The target is a Cro/CI family transcriptional regulator from Acinetobacter, possibly a single domain of it: MKRREACNLLGCNLLELSIKLNISDSAVAQWGDDRDIPKLREYEVLELVRINKAEAMSNLAMSSDLENIQN

The starting binder is a 120-residue nanobody: DVQLVESGGGLVQAGGSLRLSCAASGFSIEYKPLYWGRQAPGKGREWVSDIDPYTGEAYYASSVKGRFTISRDNAKNTLYLQMNNLKPEDTALYYCVKVDPLFFGVINVWGQGTQVTVSS

Modelled complex:
Amino acid sequence: MKRREACNLLGCNLLELSIKLNISDSAVAQWGDDRDIPKLREYEVLELVRINKAEAMSNLAMSSDLENIQN
Amino acid sequence: DVQLVESGGGLVQAGGSLRLSCAASGFSIEYKPLYWGRQAPGKGREWVSDIDPYTGEAYYASSVKGRFTISRDNAKNTLYLQMNNLKPEDTALYYCVKVDPLFFGVINVWGQGTQVTVSS
């Protein structure tokens, strides 16, 4: 995964990517555009994408249930 | 303007096939978390299928697994759903959605949907 691909997947810029991964902005800057990011960080990006989809699917189902219950 | 437009729905007899398309405009579908949902008359919304925006791995609801195939064509900026061996219980409004990659759990683009009606 390239750094640009990670940003596209998370809808963020480089600073926001560093925040989402809980690492320094200088660490993200040192990766560069042309090399793969560290494999641990690629795995973390993919996990965040999967969590987002799971949350969106859960919220869609809850939206239908909330039409039938109090809140 | 960001838009998702579904097509390919219609009336089909049980056991038949349809291919749905979800054409995106105003954004590239590459690296975007898109999925197919459906809503049957008088029922809640149901997730049907999605494709991992990086790995390309496909996922299906148990009710459609083995009968439906999701795919995407980045060059045509289009998401597809091939539906085979259709059953009356597949009758629904089929729609595609885009999950907001920044605000988790938020759907930020909705298609209007395409109607699929399966007669017995």
């Amino acid at each position: 995964m390239k750094r640009r691909e990670a940003c596209n997947l998370l809808g963020c810029n480089l600073l926001e990517l560093s925040i989402k991964l809980n690492i320094s902005d200088s660490a993200v800057a040192q990766w560069g555009d042309d090399r793969d990011i560290p494999k641990l960080r690629e795995y973390e990006v993919l996990e965040l994408v999967r969590i987002n989809k799971a949350e969106a699917m859960s919220n869609l189902a809850m939206s239908s249930d909330l039409e039938n219950i109090q809140n | 303007d960001v838009q998702l437009v579904e097509s390919g729905g219609g009336l089909v007899q049980a056991g038949g096939s349809l291919r749905l398309s979800c054409a995106a405009s105003g954004f590239s579908i590459e690296y975007k978390p898109l999925y197919w949902g459906r809503q049957a008359p008088g029922k809640g919304r149901e997730w049907v299928s999605d494709i991992d925006p990086y790995t390309g791995e496909a996922y299906y609801a148990s009710s459609v697994k083995g009968r439906f195939t999701i795919s995407r064509d980045n060059a045509k900026n289009t998401l597809y759903l091939q539906m085979n061996n259709l059953k009356p219980e597949d009758t629904a409004l089929y729609y595609c959605v885009k999950v907001d990659p920044l605000f988790f759990g938020v759907i930020n683009v909705w298609g209007q949907g395409t109607q699929v009606t399966v007669s017995s």

The site is mostly helical. Initially, the binder's CDR1 and CDR2 meet target residues including E5, L9, V49 and K53, while CDR3 and the framework reach target L10, N52, A56 and L60. Numbering is sequential along each chain, with no antibody scheme applied.

Every structure and every shift in binding here comes from computation, and none has been checked by measurement. Each mutant is built on, and compared with, the best design so far, called the incumbent.

Problem: E30D and P33I alter CDR1, while F103L and F104I alter CDR3. E30 has no stable contact, P33 rests on target K53, F103 grazes target N52, and F104 covers target L48, I51 and N52. How does this mutant compare with the start?

Solution: It is predicted to bind better and becomes the incumbent. The pose shifts: I33 adds target V49, L103 reaches target I19, and D30 and I104 lack steady partners. Backbone hydrogen bonds from binder D100 and G105 to target N52 disappear, but binder L102 gains one to target K20, and binder V106 meets target N52 and E55. This repacking may explain the gain, though no replacement is isolated.

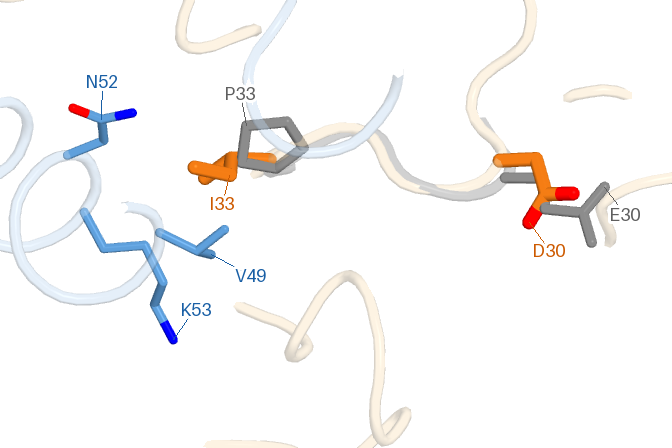
P33I and E30D are shown with target V49, N52 and K53, old side chains in gray, new in orange and target residues in blue. In every panel, a dashed line is a polar contact in that particular model; a bond that most other predictions lack is treated as absent in the text.

Problem: Binder D50, in CDR2, forms a salt bridge with target K53. Is there any binding penalty from D50E?

Solution: Yes, a large predicted penalty, and no reliable pose emerges. Glutamate keeps the charge but adds a methylene, so the bridge probably depends on side-chain length.

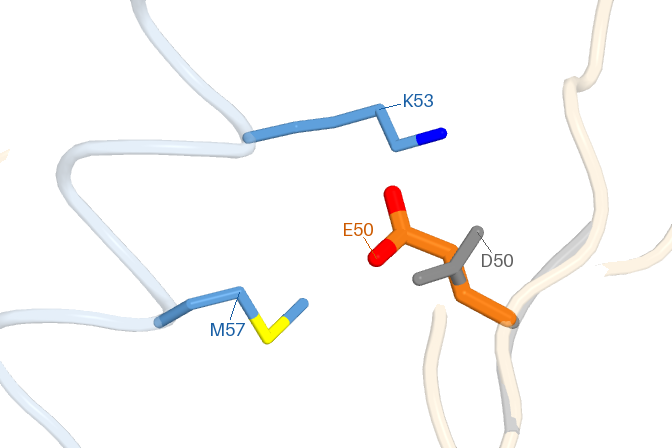
D50E is laid onto the incumbent's pose beside target K53 and M57.

Problem: Binder Y31 hydrogen-bonds to target E5 and lies against N8 and L9. Binder I33 touches target V49 and K53, P101 touches target L10, and I107 has no steady partner. With Y31G, I33G, P101I and I107E, would the binder hold more firmly?

Solution: No, far less firmly in the prediction, with its placement uncertain. The glycines remove contacting side chains and may loosen CDR1, though the CDR3 replacements could also contribute.

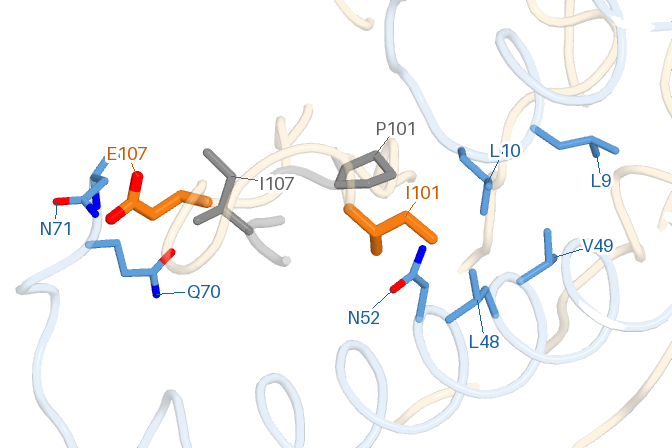
P101I and I107E are overlaid on the incumbent's pose, with target L10, N52 and Q70.

Problem: Binder I33 meets target V49 and K53. In CDR2, P53 meets target L9 and V49, and Y54 covers target M1, L9 and L46. In CDR3, G105 skims target E55. What is the verdict on I33V, P53L, Y54T and G105E?

Solution: Unfavourable, with much weaker predicted binding and no dependable pose. Lost hydrophobic packing and repulsion from target E55 are both plausible causes.

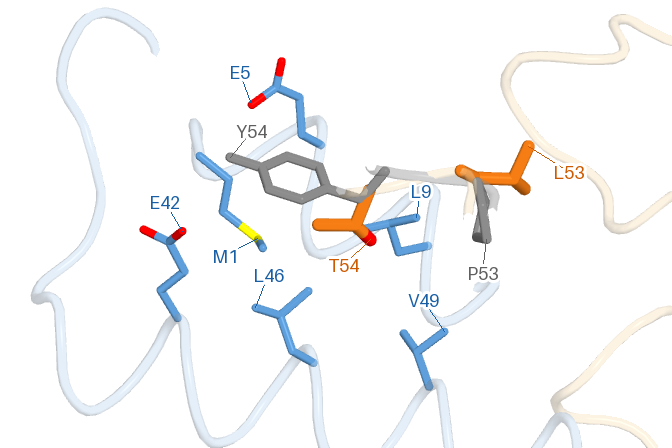
Y54T and P53L appear with target M1, L9, L46 and V49.

Problem: Following G105Y alone, at the CDR3 glycine that skims target E55, how does the binder compare with the incumbent?

Solution: It is predicted to bind far worse and cannot be placed reliably. The loop may need glycine's flexibility or lack room for a ring.

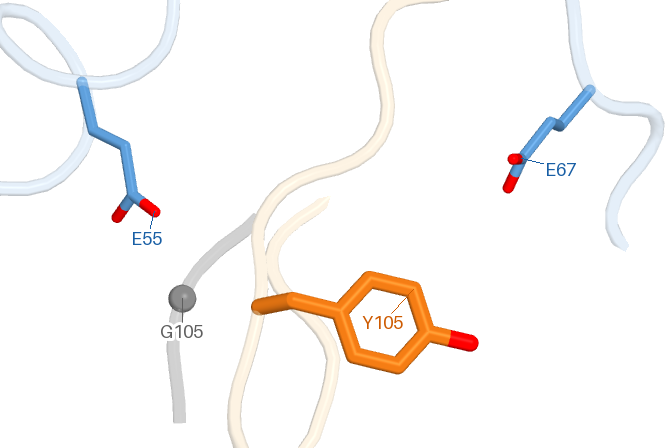
G105Y is shown with target E55 and E67.

Problem: Binder K32 brushes target N8, I33 sits on target V49 and K53, T55 has no stable contact, and P101 meets target L10. Is there any penalty from K32Q, I33W, T55G and P101V?

Solution: Yes, a heavy computed one, with no trustworthy pose. Tryptophan may crowd the target helix, but the four effects cannot be separated here.

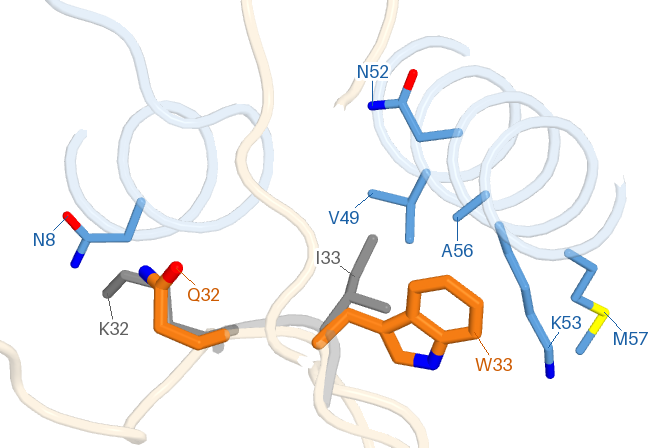
I33W and K32Q appear with target N8, V49 and K53.

Problem: Binder P101 rests against target L10. With P101V alone, would the binder hold more firmly?

Solution: Yes, it is predicted to, and this mutant becomes the incumbent. V101 keeps target L10 and adds N52. Valine stays hydrophobic while lifting proline's backbone constraint, which may help CDR3 settle. The previous mutant's loss therefore probably involves its other replacements.

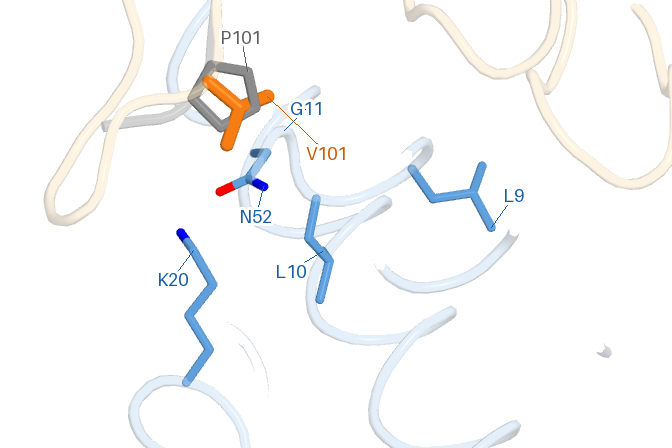
P101V is shown with target L10, G11 and N52.

Problem: Binder Y35 lies on target M57 and L60, V101 on target L10 and N52, and G105 just reaches target E55. Binder N108 touches target A56 and hydrogen-bonds to its backbone. What is the verdict on Y35M, V101T, G105S and N108F?

Solution: Strongly unfavourable for predicted binding, leaving the pose unresolved. One possible cause is that phenylalanine cannot supply asparagine's side-chain hydrogen bond.

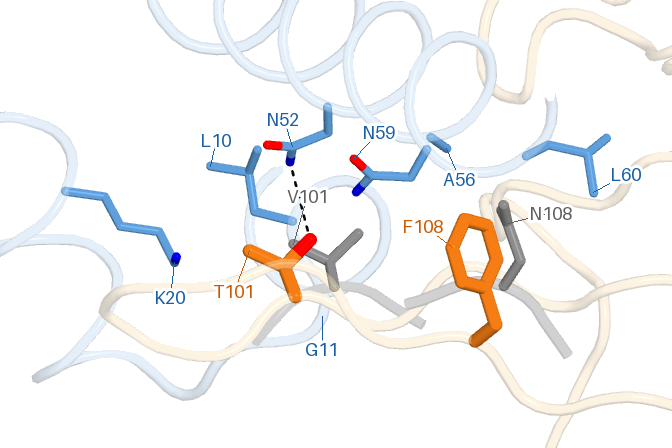
V101T and N108F appear with target L10, N52 and A56.

Problem: Binder Y54 covers target M1, L9 and L46, and binder N108 bonds to the backbone of target A56. Following Y54A and N108Q, how does binding compare?

Solution: It is computed to be far worse, without a credible pose. Alanine likely leaves the hydrophobic patch uncovered, and glutamine may be too long for the hydrogen bond.

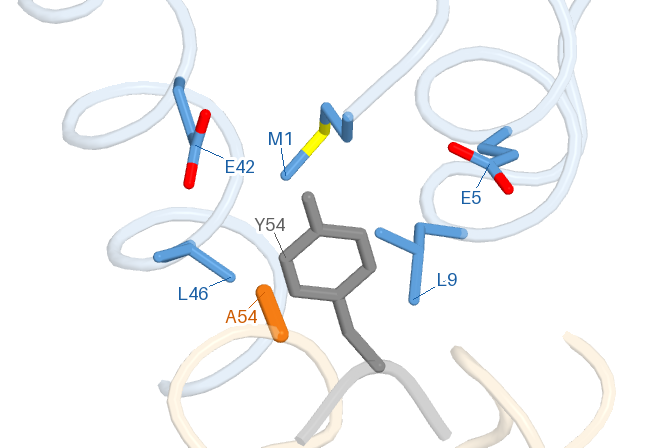
Y54A is shown with target M1, L9 and L46.

Problem: In CDR1, K32 brushes target N8, and Y35 lies on target M57 and L60. Is there any penalty from K32Q with Y35M?

Solution: None; the prediction is a bonus, and both pass into the new incumbent. Q32 still only brushes target N8, while M35 settles on target A56. Binder W110 gains target Q70, and binder D50 loses target M57. Flexible methionine may fit the helix better, though removing lysine's charge could also matter.

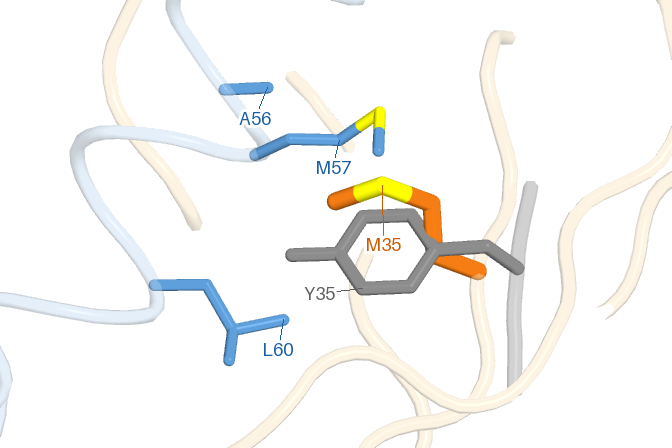
Y35M appears with target A56, M57 and L60.

Problem: Binder I33 now touches target V49, N52 and K53. In CDR3, the L102 backbone bonds to target K20, V106 meets target N52, E55 and A56, and I107 meets target I69. Would I33W, L102V, V106T and I107T give a firmer hold?

Solution: No, the predicted hold is much weaker. The pose shifts, bringing binder M35 and W47 onto target M62. W33 keeps target V49 and K53, V102 trades its bond for contact with target G11, and neither threonine has a stable partner. Added CDR1 bulk and a more polar CDR3 may together unseat the binder.

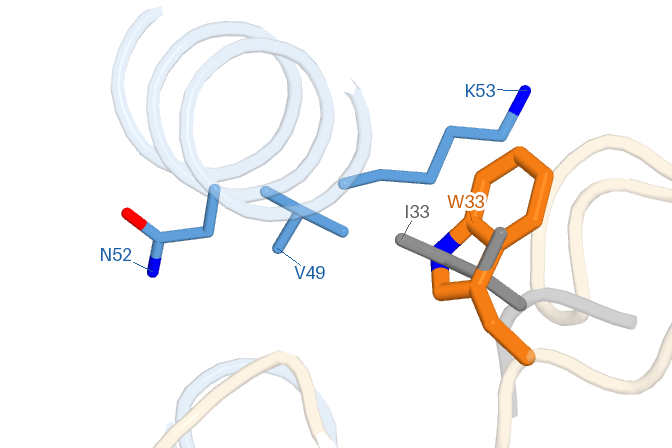
I33W is shown with target V49, N52 and K53.

Problem: Binder I33 touches target V49, N52 and K53, while binder P53 touches target L9 and V49. What is the verdict on I33M with P53Y?

Solution: Unfavourable, with far weaker modelled binding. M33 retains target N52 and K53, and Y53 rests on target L9 and hydrogen-bonds to its backbone. Neither touches target V49, a loss the new bond apparently cannot repay.

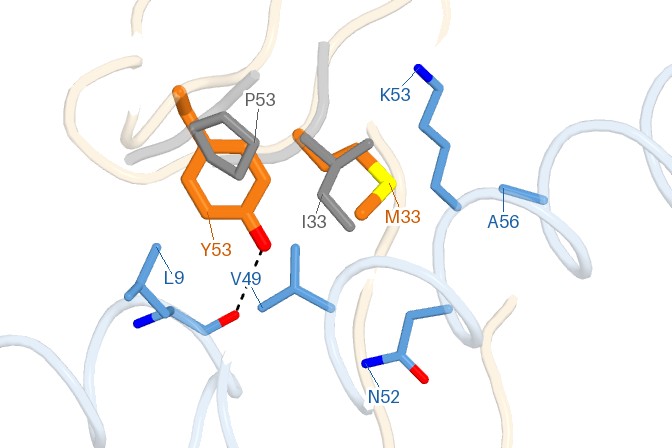
I33M and P53Y appear with target L9, V49 and K53.

Problem: Binder N108 lies against target A56 and bonds to its backbone. Following N108W alone, how does the binder compare?

Solution: It is predicted to bind far worse, with no settled pose. As the mutants carrying phenylalanine or glutamine here also lose, a short hydrogen-bonding side chain seems to fit best.

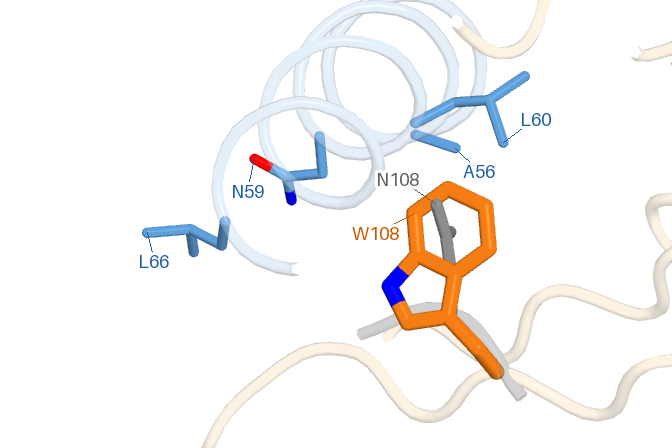
N108W is shown with target A56, N59 and L60.

Problem: In CDR3, V99 touches target A56 and I107 touches target I69. Is there any penalty from V99I with I107W?

Solution: Yes, a large predicted one. I99 keeps target A56, but W107 finds no lasting partner. Since binder R45 gains target S64 and binder V106 gains a backbone bond to target N59, the contacts do not explain so large a loss.

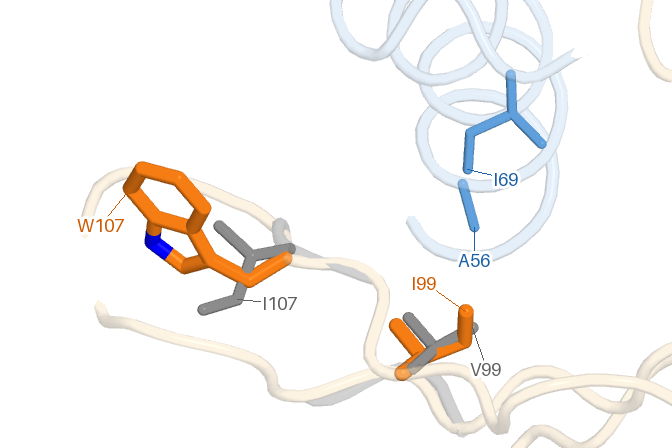
V99I and I107W appear with target A56 and I69.

Problem: Binder Y31 hydrogen-bonds to target E5, Q32 brushes target N8, V101 meets target L10, and I107 meets target I69. With Y31L, Q32R, V101K and I107V, would the binder hold more firmly?

Solution: No, far less firmly by computation. L31 packs without the hydrogen bond, R32 stays marginal, and V107 loses steady contact. K101 leaves target L10 for N52 and a salt bridge with target E55, while binder L102 loses its bond to target K20. The new charge pair seems insufficient compensation.

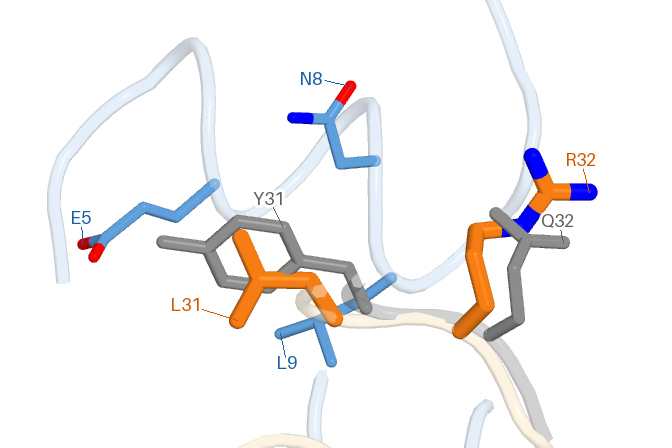
Y31L and Q32R are shown with target E5, N8 and L9.

Problem: Binder I33 meets target V49, N52 and K53, and binder M35 meets target A56. What is the verdict on I33D with the reversion M35Y?

Solution: Unfavourable, as predicted binding falls sharply. D33 forms a salt bridge with target K53 but gives up the packing, and Y35 returns to target M57. A charge beside hydrophobic target V49 is probably costly, although the reversion may share the blame.

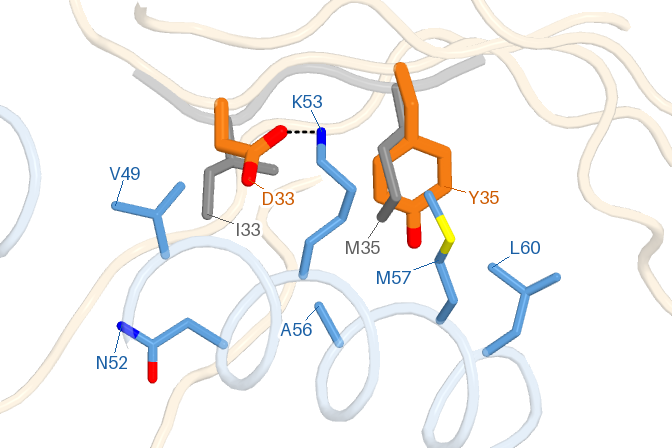
M35Y and I33D appear with target V49, K53, A56 and M57.

Problem: Binder Y31 lies across target E5, N8 and L9, hydrogen-bonding to the first. Following Y31D, how does binding compare?

Solution: It is predicted to be worse. D31 keeps target N8 and L9 but loses E5, plausibly because it is short and carries the same charge. Framework contacts with target L60 and Q70, from R45 and W110 respectively, also lapse.

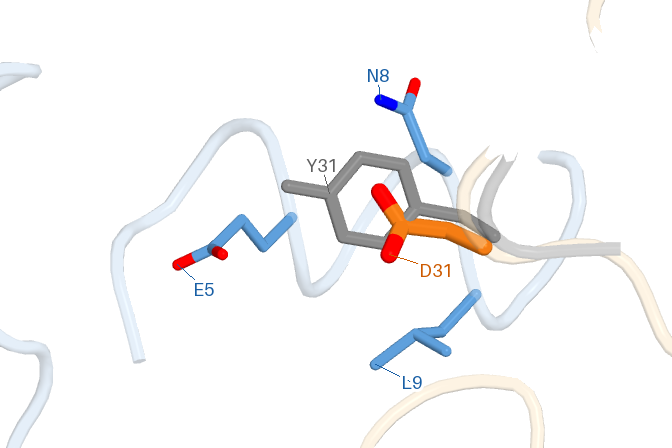
Y31D is shown with target E5, N8 and L9.

Problem: Binder D50 pairs with target K53, and Y54 covers target M1, L9 and L46. Binder L102 and L103 make backbone bonds to target K20, with L103 also touching target E16. Is there any penalty from D50N, Y54S, L102I and L103F?

Solution: Yes, a severe computed penalty, with no convincing pose. Losing both the charge and the aromatic ring from CDR2 is a likely cause, though neither is tested alone.

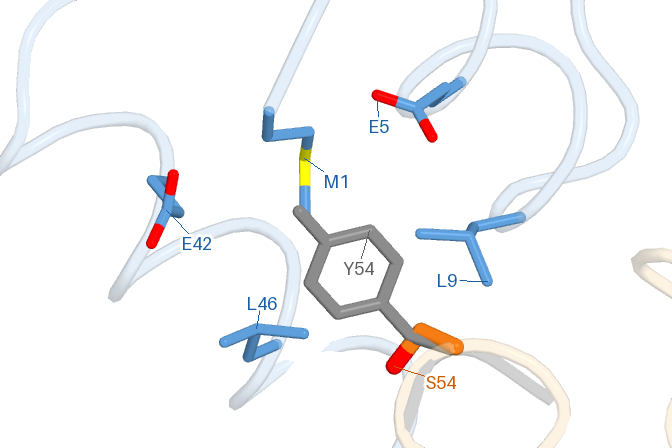
Y54S is laid onto the incumbent's pose beside target M1, L9 and L46.

Problem: Binder I33 touches target V49, N52 and K53, binder L103 engages target E16 and K20, and binder T55 and D100 lack steady partners. Would I33W, T55G, D100H and L103F give a firmer hold?

Solution: No, a much weaker one is predicted. F103 adds target I19, while G55 and H100 stay unengaged. Both W33 and binder P53 lose target V49, and binder M35 loses target A56. Every mutant containing W33 fares badly, suggesting excess bulk, though it never appears alone.

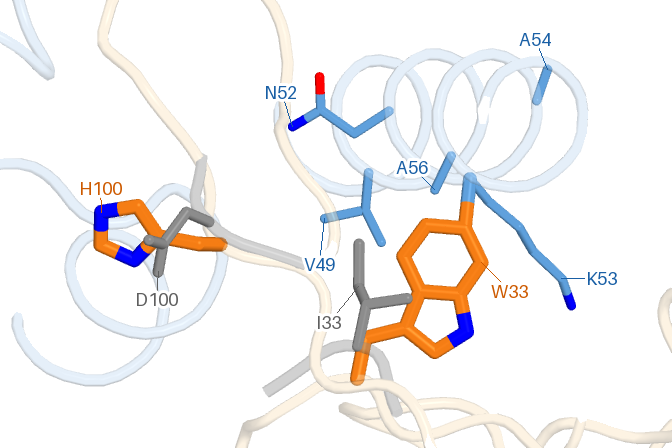
I33W and D100H appear with target V49, N52, K53 and A56.

The best design carries E30D, K32Q, P33I, Y35M, P101V, F103L and F104I, and is predicted to bind far better than the start, with a confidently modelled interface: DVQLVESGGGLVQAGGSLRLSCAASGFSIDYQILMWGRQAPGKGREWVSDIDPYTGEAYYASSVKGRFTISRDNAKNTLYLQMNNLKPEDTALYYCVKVDVLLIGVINVWGQGTQVTVSS

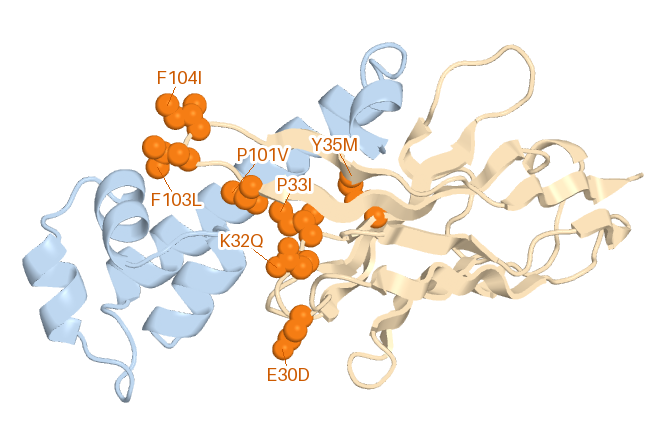
The final complex shows the target in pale blue, the binder in pale orange, and side chains that differ from the start as orange spheres.

The predictions favour a binder that covers this target's hydrophobic patches with closely fitting side chains. Binder I33 and P53 share target V49, aromatic Y54 covers target M1, L9 and L46, and valine at 101 suits target L10. Binder M35, V99 and V106 gather around target A56, I107 meets target I69, and framework R45, W47 and W110 surround target L60.

They also favour polar contacts of suitable reach: tyrosine at 31 for target E5, aspartate at 50 for target K53, asparagine at 108 for the backbone of target A56, and the backbone of binder L102 and L103 for target K20.

Single replacements give the clearest support for binder Y31, D50, V101, G105 and N108; the other preferences are inferred from combinations or modelled contacts. The predictions argue against lengthening D50, putting a ring at 105, enlarging 33 or 108, shrinking Y54, and trading hydrophobic packing for a new salt bridge.